The target is a 95-residue stretch of a phage terminase large subunit from Gammaproteobacteria, a protein of the kind that packages viral DNA into capsids. The site combines short strands, the helices around them and nearby loops, presenting both hydrophobic and positively charged side chains.

Target sequence: MLFGGSRSGKTFLLVRNVVFRALKAPKSRHAIFRFRFNHVKSSIVQDTFPKVMDLAFPGVKWNLNKTDWYVEFPNGSQIWFAGLDDKERTEKILG

The binder is a nanobody, and it starts as: QVQLQESGGGLVQAGGSLRLSCTVSGRSFDGNIIGWFRQAAGKGREFVAAMLNDGKSIYHTDSVKGRFTISKDSAKNTMYLQMNSLKPEDTAVYYCAHRPLDDDVELVDPNPNWGQGTQVTVSS

Backbone model:
């Protein structure tokens, strides 16, 4: 099915590239930021990321932690979702 | 293969100014989101400022708002961070991040596509 929005193509490719890198490197840690957390949640966690997994990585298992907002793959790699407006979380993720 | 090179750091008195540069090599700078981050001793990296995909939307962390200005020179594949009215708490290693256009600042992985950083030290 089609996805909409003026930015969906570039966001799709960005997320796909992040997933590809996560699957290539076991136990690696990645992060996707937007300025506001609610925007990353609505546009990526709830929309673009599931579409990328369904369309580009069919059959790859993933588990979303909705308390700490990261996805974990079977190879132990993780993708974390954060807003840059959350300074403490950004520091923790970027380390 | 994208390479980032930060420069322009140094020692400066409080109230002074510095201009940092970030040069991107290996690909065109156009159409990319550019962000600055910094890391003070004993702390994690924090977001400083970013310019988004419309070339005009600029975000700053609260502590630098009104003092720091981000700009770019596409002909030179170079982004600038003009830092005015510097304070001792601005002391950090400053890093640039280069990402494809969206209203995102792209992620960190185990081998992040960061530059080497440039040290800024502000004395009181």
């Amino acid at each position: 099915m089609l996805f909409g929005g003026s930015r969906s193509g570039k966001t799709f490719l960005l997320v796909r590239n992040v997933v590809f890198r996560a699957l290539k490197a076991p136990k690696s840690r990645h992060a996707i930021f937007r300025f506001r957390f609610n925007h990353v949640k609505s546009s990526i966690v709830q929309d673009t990321f599931p579409k990328v997994m369904d369309l580009a990585f069919p059959g790859v298992k993933w588990n979303l932690n909705k308390t700490d907002w990261y996805v974990e793959f079977p190879n132990g790699s993780q993708i974390w979702f954060a807003g840059l407006d959350d300074k403490e979380r950004t520091e923790k993720i970027l380390g | 293969q994208v390479q980032l090179q930060e420069s322009g750091g140094g020692l400066v008195q409080a109230g002074g100014s510095l201009r940092l540069s970030c040069t991107v090599s290996g690909r065109s700078f156009d159409g990319n989101i550019i962000g600055w981050f910094r890391q003070a001793a004993g702390k994690g990296r924090e977001f400083v400022a970013a310019m988004l995909n419309d070339g005009k939307s600029i975000y700053h962390t609260d502590s630098v708002k009104g003092r720091f200005t981000i700009s770019k020179d596409s002909a030179k594949n170079t982004m600038y961070l003009q830092m005015n009215s510097l304070k001792p708490e601005d002391t950090a290693v400053y890093y640039c991040a280069h990402r494809p256009l969206d209203d995102d600042v792209e992620l960190v992985d185990p081998n992040p596509n960061w530059g080497q950083g440039t040290q800024v030290t502000v004395s009181s």

Numbering runs sequentially along each chain, with no antibody scheme applied. Every structure and outcome here comes from computation, and none has been confirmed by experiment.

At the start, the nanobody's CDR3 lies along the target's strands, with aspartates reaching to target R7, R21 and R34. Framework residues F37, R45 and F47 cover the target's F35, L84 and L94. Each variant is built on the current lead and compared with it.

D109R, in CDR3, is predicted to diminish binding. The original aspartate forms a salt bridge with target R21, and arginine replaces that partner with a like charge. Repulsion is a plausible cause, though the variant cannot be placed on the target reliably enough to tell.

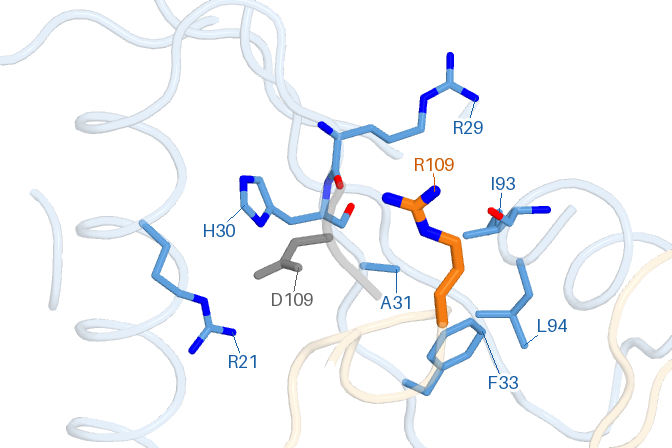
D109R laid onto the earlier pose near target R21, H30 and A31, with the old side chain in gray, the new one in orange and target residues in blue. Here and below, any dashes link polar atoms that lie close in one sampled model; the description keeps to bonds found in a majority of the models.

The CDR3 pair D104G+P110I leaves predicted binding about where it was. Glycine gives up the aspartate's salt bridge and packing with target R34, while isoleucine rests against target R29 instead of H30. Framework R45 also picks up a backbone hydrogen bond with target G95. Losses and gains may cancel, and the starting design remains the current lead.

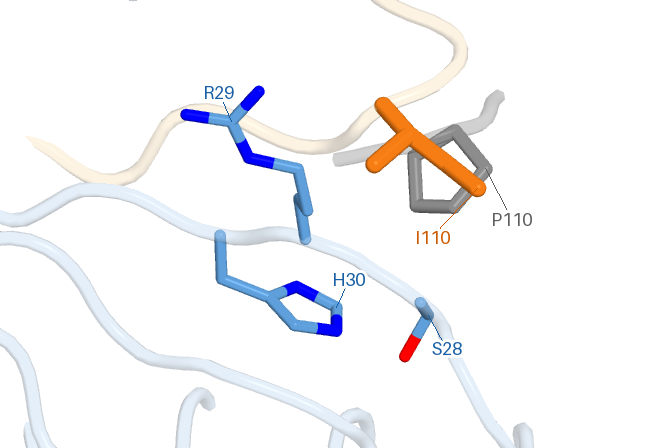
P110I beside target S28, R29 and H30.

With V108P, binding is predicted to diminish. The valine's backbone hydrogen-bonds to that of target A31. Proline has no amide hydrogen and restricts the chain's shape, so it may disrupt this pairing, but the modelled pose is too uncertain to show it.

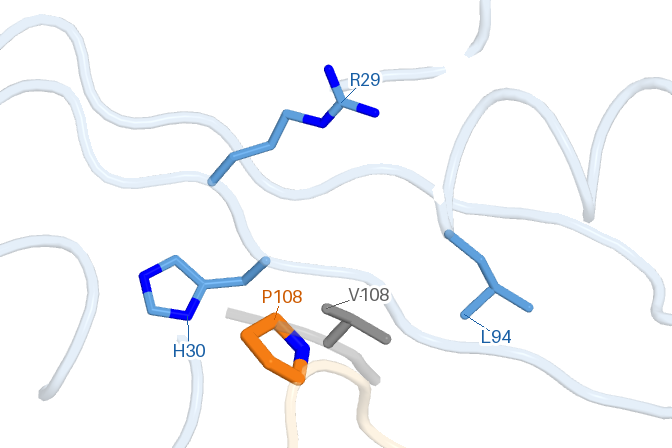
V108P with target R29, H30 and L94.

D104Y is predicted to diminish binding. It swaps the carboxylate that pairs with target R34 for a large neutral ring, and no dependable pose emerges. Since glycine was tolerated here alongside P110I, bulk may matter more than the lost charge.

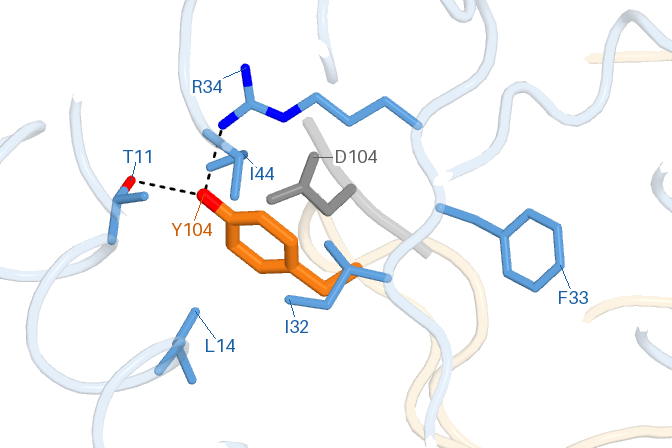
D104Y among target T11, F33 and R34.

Further along CDR3, L107F is predicted to diminish binding. The leucine only grazes target A31, I32 and F33. A rigid ring may be hard to accommodate in this arrangement of the loop, although the variant's placement is too doubtful to say.

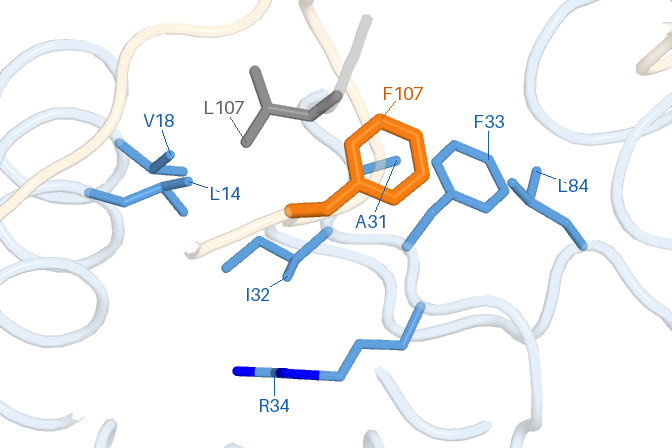
L107F laid onto the earlier pose near target A31, I32 and F33.

L101F makes no appreciable difference to predicted binding. Neither side chain keeps a steady hold on the target, so the extra hydrophobic surface seems to go unused. The backbone bond between binder R45 and target G95 appears again, but the current lead stays the same.

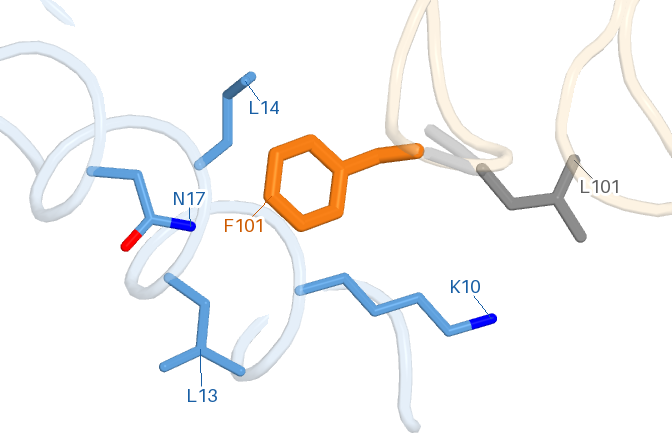
L101F with target K10, L13, L14 and N17.

D109T is predicted to boost binding. The salt bridge to target R21 goes, and threonine instead hydrogen-bonds to the backbone of target A31 through both its main chain and its hydroxyl. Binder V105 leaves target L84, and the R45 bond to target G95 appears, though it also did so in the neutral variants.

The neighbouring residues sit differently too: binder E106 and L107 now pair with the backbone of target F33, and V108 lies against target L14. A small, beta-branched residue may help CDR3 settle along the strand, something long, charged arginine is poorly suited to do. D109T becomes the current lead.

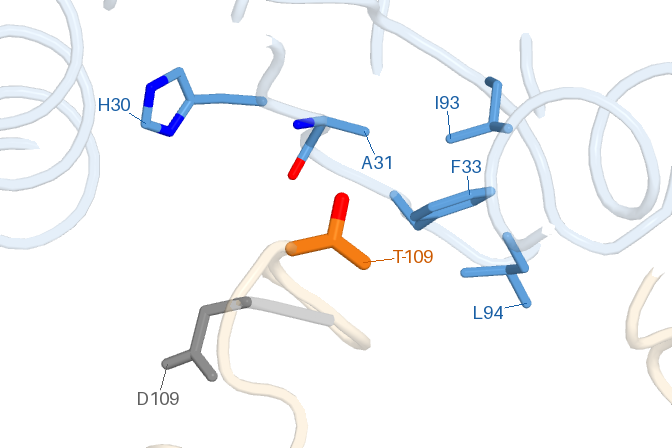
D109T near target H30, A31 and F33, with the old binder laid onto the new pose.

V108M is predicted to diminish binding sharply. In the current lead, the valine packs against target L14. Methionine is also hydrophobic, but longer and more flexible, which suggests that shape matters here. The variant has no trustworthy pose to confirm that.

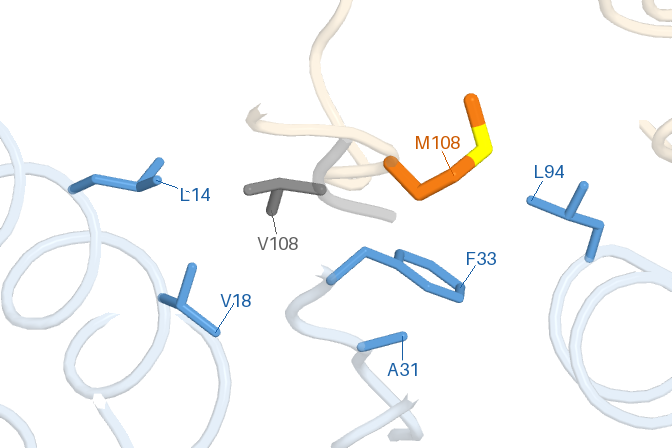
V108M among target L14, V18 and A31.

For D103I, the prediction is diminished binding. This CDR3 aspartate has no consistent target contact in the current lead, and the variant's position is uncertain, so contacts do not explain the result. Negative charge may simply suit this basic neighbourhood.

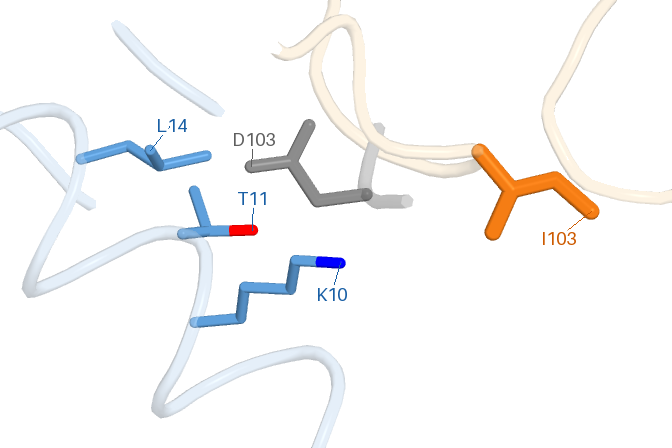
D103I with target K10, T11 and L14.

Together, E106V+L107F are predicted to boost binding. Both positions keep their backbone bonds to target F33. Valine retains the glutamate's packing on target R34 and F35 and adds F33 and L84, a sensible fit for a hydrophobic side chain. Phenylalanine stays against target F33 but loses the leucine's contact with L94, and binder D102 gains a hydrogen bond to the backbone of target T11.

L107F alone was unfavorable in the starting design, but both its partner and its background now differ, so neither mutation can take the credit. Both join the current lead.

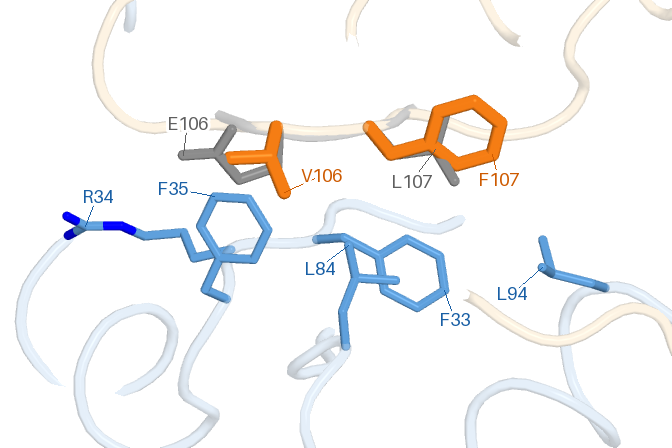
E106V+L107F against target F33, R34, F35, L84 and L94.

V108G is predicted to diminish binding greatly. Without a side chain, the position loses target L14 and only brushes A31. Binder D102 also lets go of target T11 and L14. New contacts, from binder D103 to target R7 and from V105 to target L84, do not compensate. With proline and methionine also unfavorable, valine appears to provide both the right size and a suitable backbone shape.

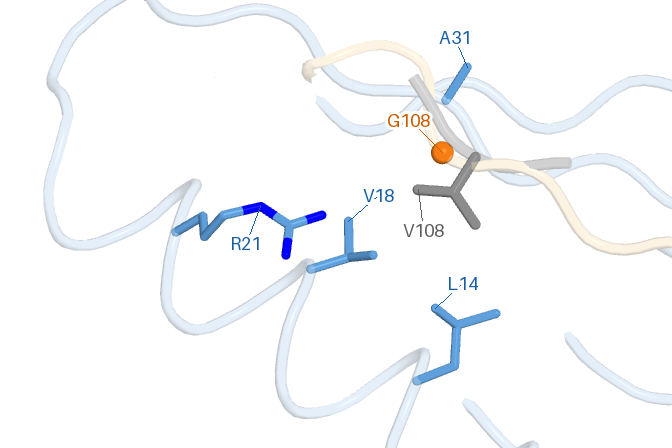
V108G near target L14, V18, R21 and A31.

L101R is predicted to boost binding. Arginine, like leucine before it, only skims target K10, and framework F37 loses its packing on target L84. The contacts offer no explanation for the gain, though an exposed position may suit a polar residue better than leucine or phenylalanine. The mutation is carried forward.

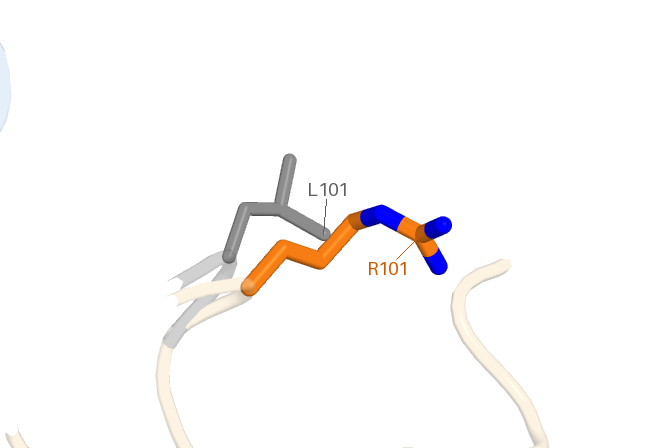
L101R, with no target residue close enough to be drawn.

A large drop in binding is predicted for D102S+F107I. The aspartate hydrogen-bonds to the side chain and backbone of target T11 and packs on T11 and L14, whereas serine hardly reaches them. The phenylalanine, which in the current lead touches target F33 and L94, gives way to an isoleucine lying against I32, without the backbone bond to F33. Binder F37 regains target L84, but two apparent anchors have weakened, and either could account for the drop.

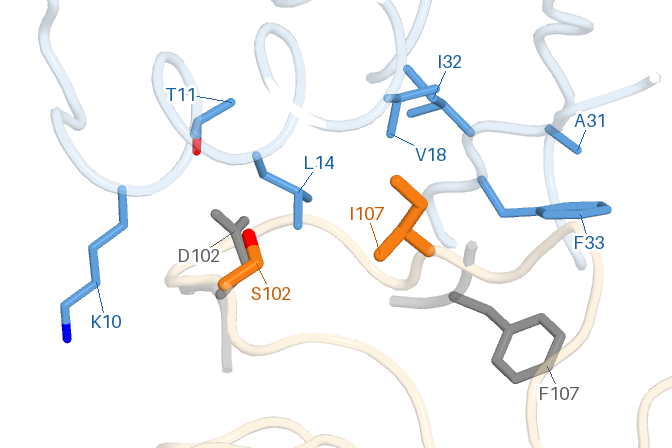
D102S+F107I with target T11, L14, I32 and F33.

D104T+T109S is predicted to diminish binding markedly. Threonine at 104 keeps the packing and backbone hydrogen bond to target R34 but cannot form the salt bridge. Serine at 109 keeps the main-chain pairing with target A31 but loses the side-chain bond, perhaps because its hydroxyl rotates more freely without the methyl group. The two effects cannot be separated.

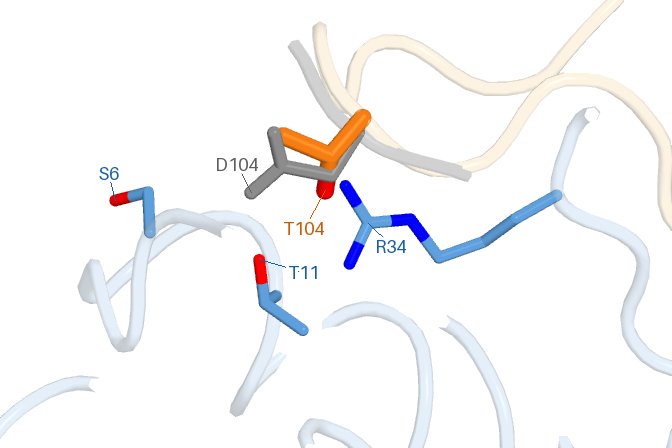
D104T near target S6, T11 and R34.

On its own, P110E is predicted to diminish binding steeply. Glutamate still packs on target H30 but forms no salt bridge with the arginines nearby. Binder A50 and L52 gain contact with target F35, and T109 with A31, while binder D103 loses a salt bridge that the current lead makes to target K10. Proline's rigidity may help hold the loop, although isoleucine was tolerated in an earlier pair.

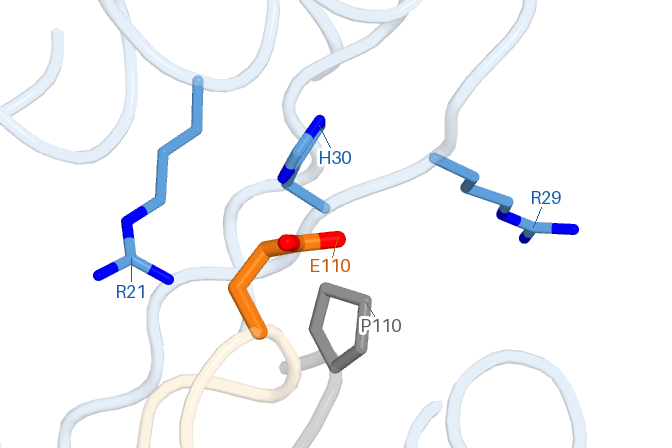
P110E beside target R21, R29 and H30.

Y59R+D104N is predicted to diminish binding by a wide margin. In CDR2, arginine still touches target F35, but without an aromatic ring. Asparagine preserves the backbone bond and packing with target R34 and adds a hydrogen bond to T11, yet gives up the salt bridge. The link from binder D103 to target K10 also disappears. Lost charge pairing is a possible cause, but Y59R may contribute as well.

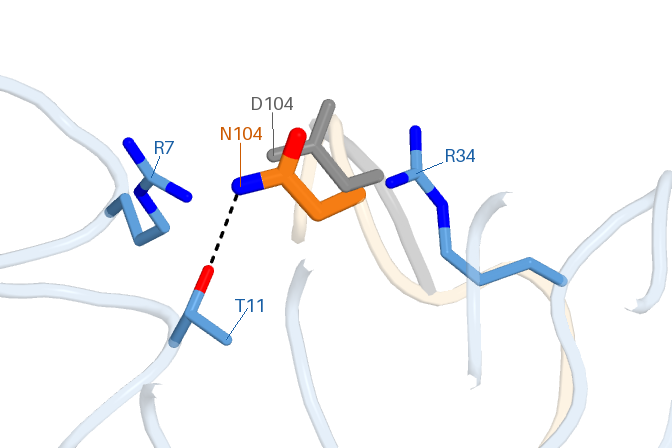
D104N with target R7, T11 and R34.

Y59W+P110T is predicted to diminish binding substantially. Tryptophan keeps the contact with target F35, and threonine adds target R21 to the existing H30 contact. Elsewhere, framework E46 stops packing on target E91, and binder D103 again loses target K10. The mutated positions reveal little about the cause, and neither can be singled out.

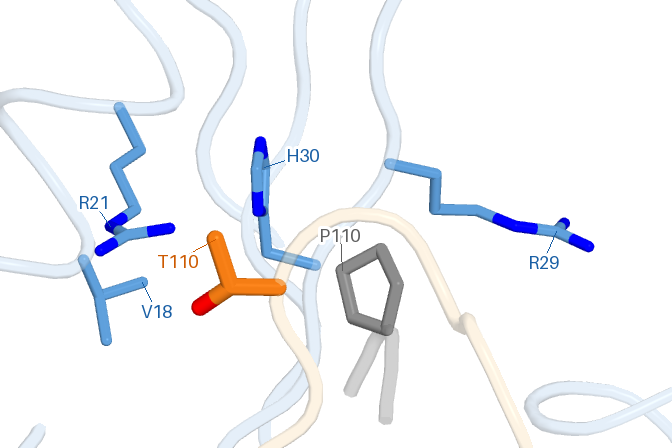
P110T among target V18, R21, R29 and H30.

S57K, in CDR2, is predicted to boost binding. Serine has no steady target contact, while lysine lands close to the like charge of target R34, and binder E46 no longer packs on target E91. Lysine beside arginine would ordinarily be unfavorable, so these contacts leave the gain unexplained. The mutation is kept.

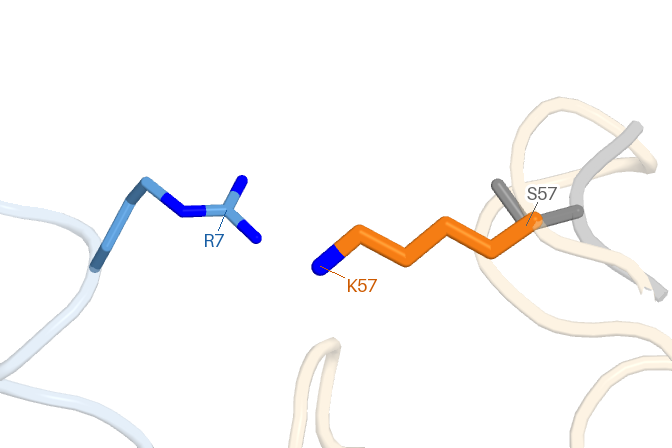
S57K with target R7.

The best design overall carries S57K+L101R+E106V+L107F+D109T. Its modelled interface is confident, and it is predicted to bind far better than the start.

Final sequence: QVQLQESGGGLVQAGGSLRLSCTVSGRSFDGNIIGWFRQAAGKGREFVAAMLNDGKKIYHTDSVKGRFTISKDSAKNTMYLQMNSLKPEDTAVYYCAHRPRDDDVVFVTPNPNWGQGTQVTVSS

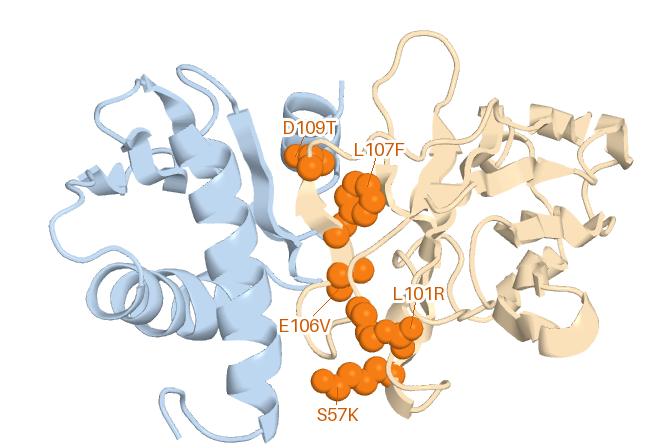
The final complex, with the target in pale blue, the binder in pale orange and the side chains that differ from the start as orange spheres.

The predictions favor a CDR3 that pairs with the target's strand, through binder positions 106 and 107 at target F33 and position 109 at target A31. The preferred side chains are valine at 106 together with phenylalanine at 107, valine at 108 against target L14, threonine at 109 and proline at 110 beside target H30.

Earlier in the loop, they favor aspartates: binder D102 at target T11, D103 at K10, and D104 at R7 and R34, although the evidence for 102 and 104 comes mostly from paired mutations. Binder F37, R45, F47 and Y59 cover the hydrophobic patch of target F35, L84 and L94. Of these, only Y59 was varied, and never alone. Basic residues at binder 57 and 101 are favored for reasons the contacts do not reveal.

The predictions argue against replacing the binder's V108, and against isoleucine at 103, a bulky ring at 104, arginine at 109 or glutamate at 110. Although the site is rich in positive charge, an acid is not favored everywhere: along the strand, backbone pairing and compact side chains appear to matter more.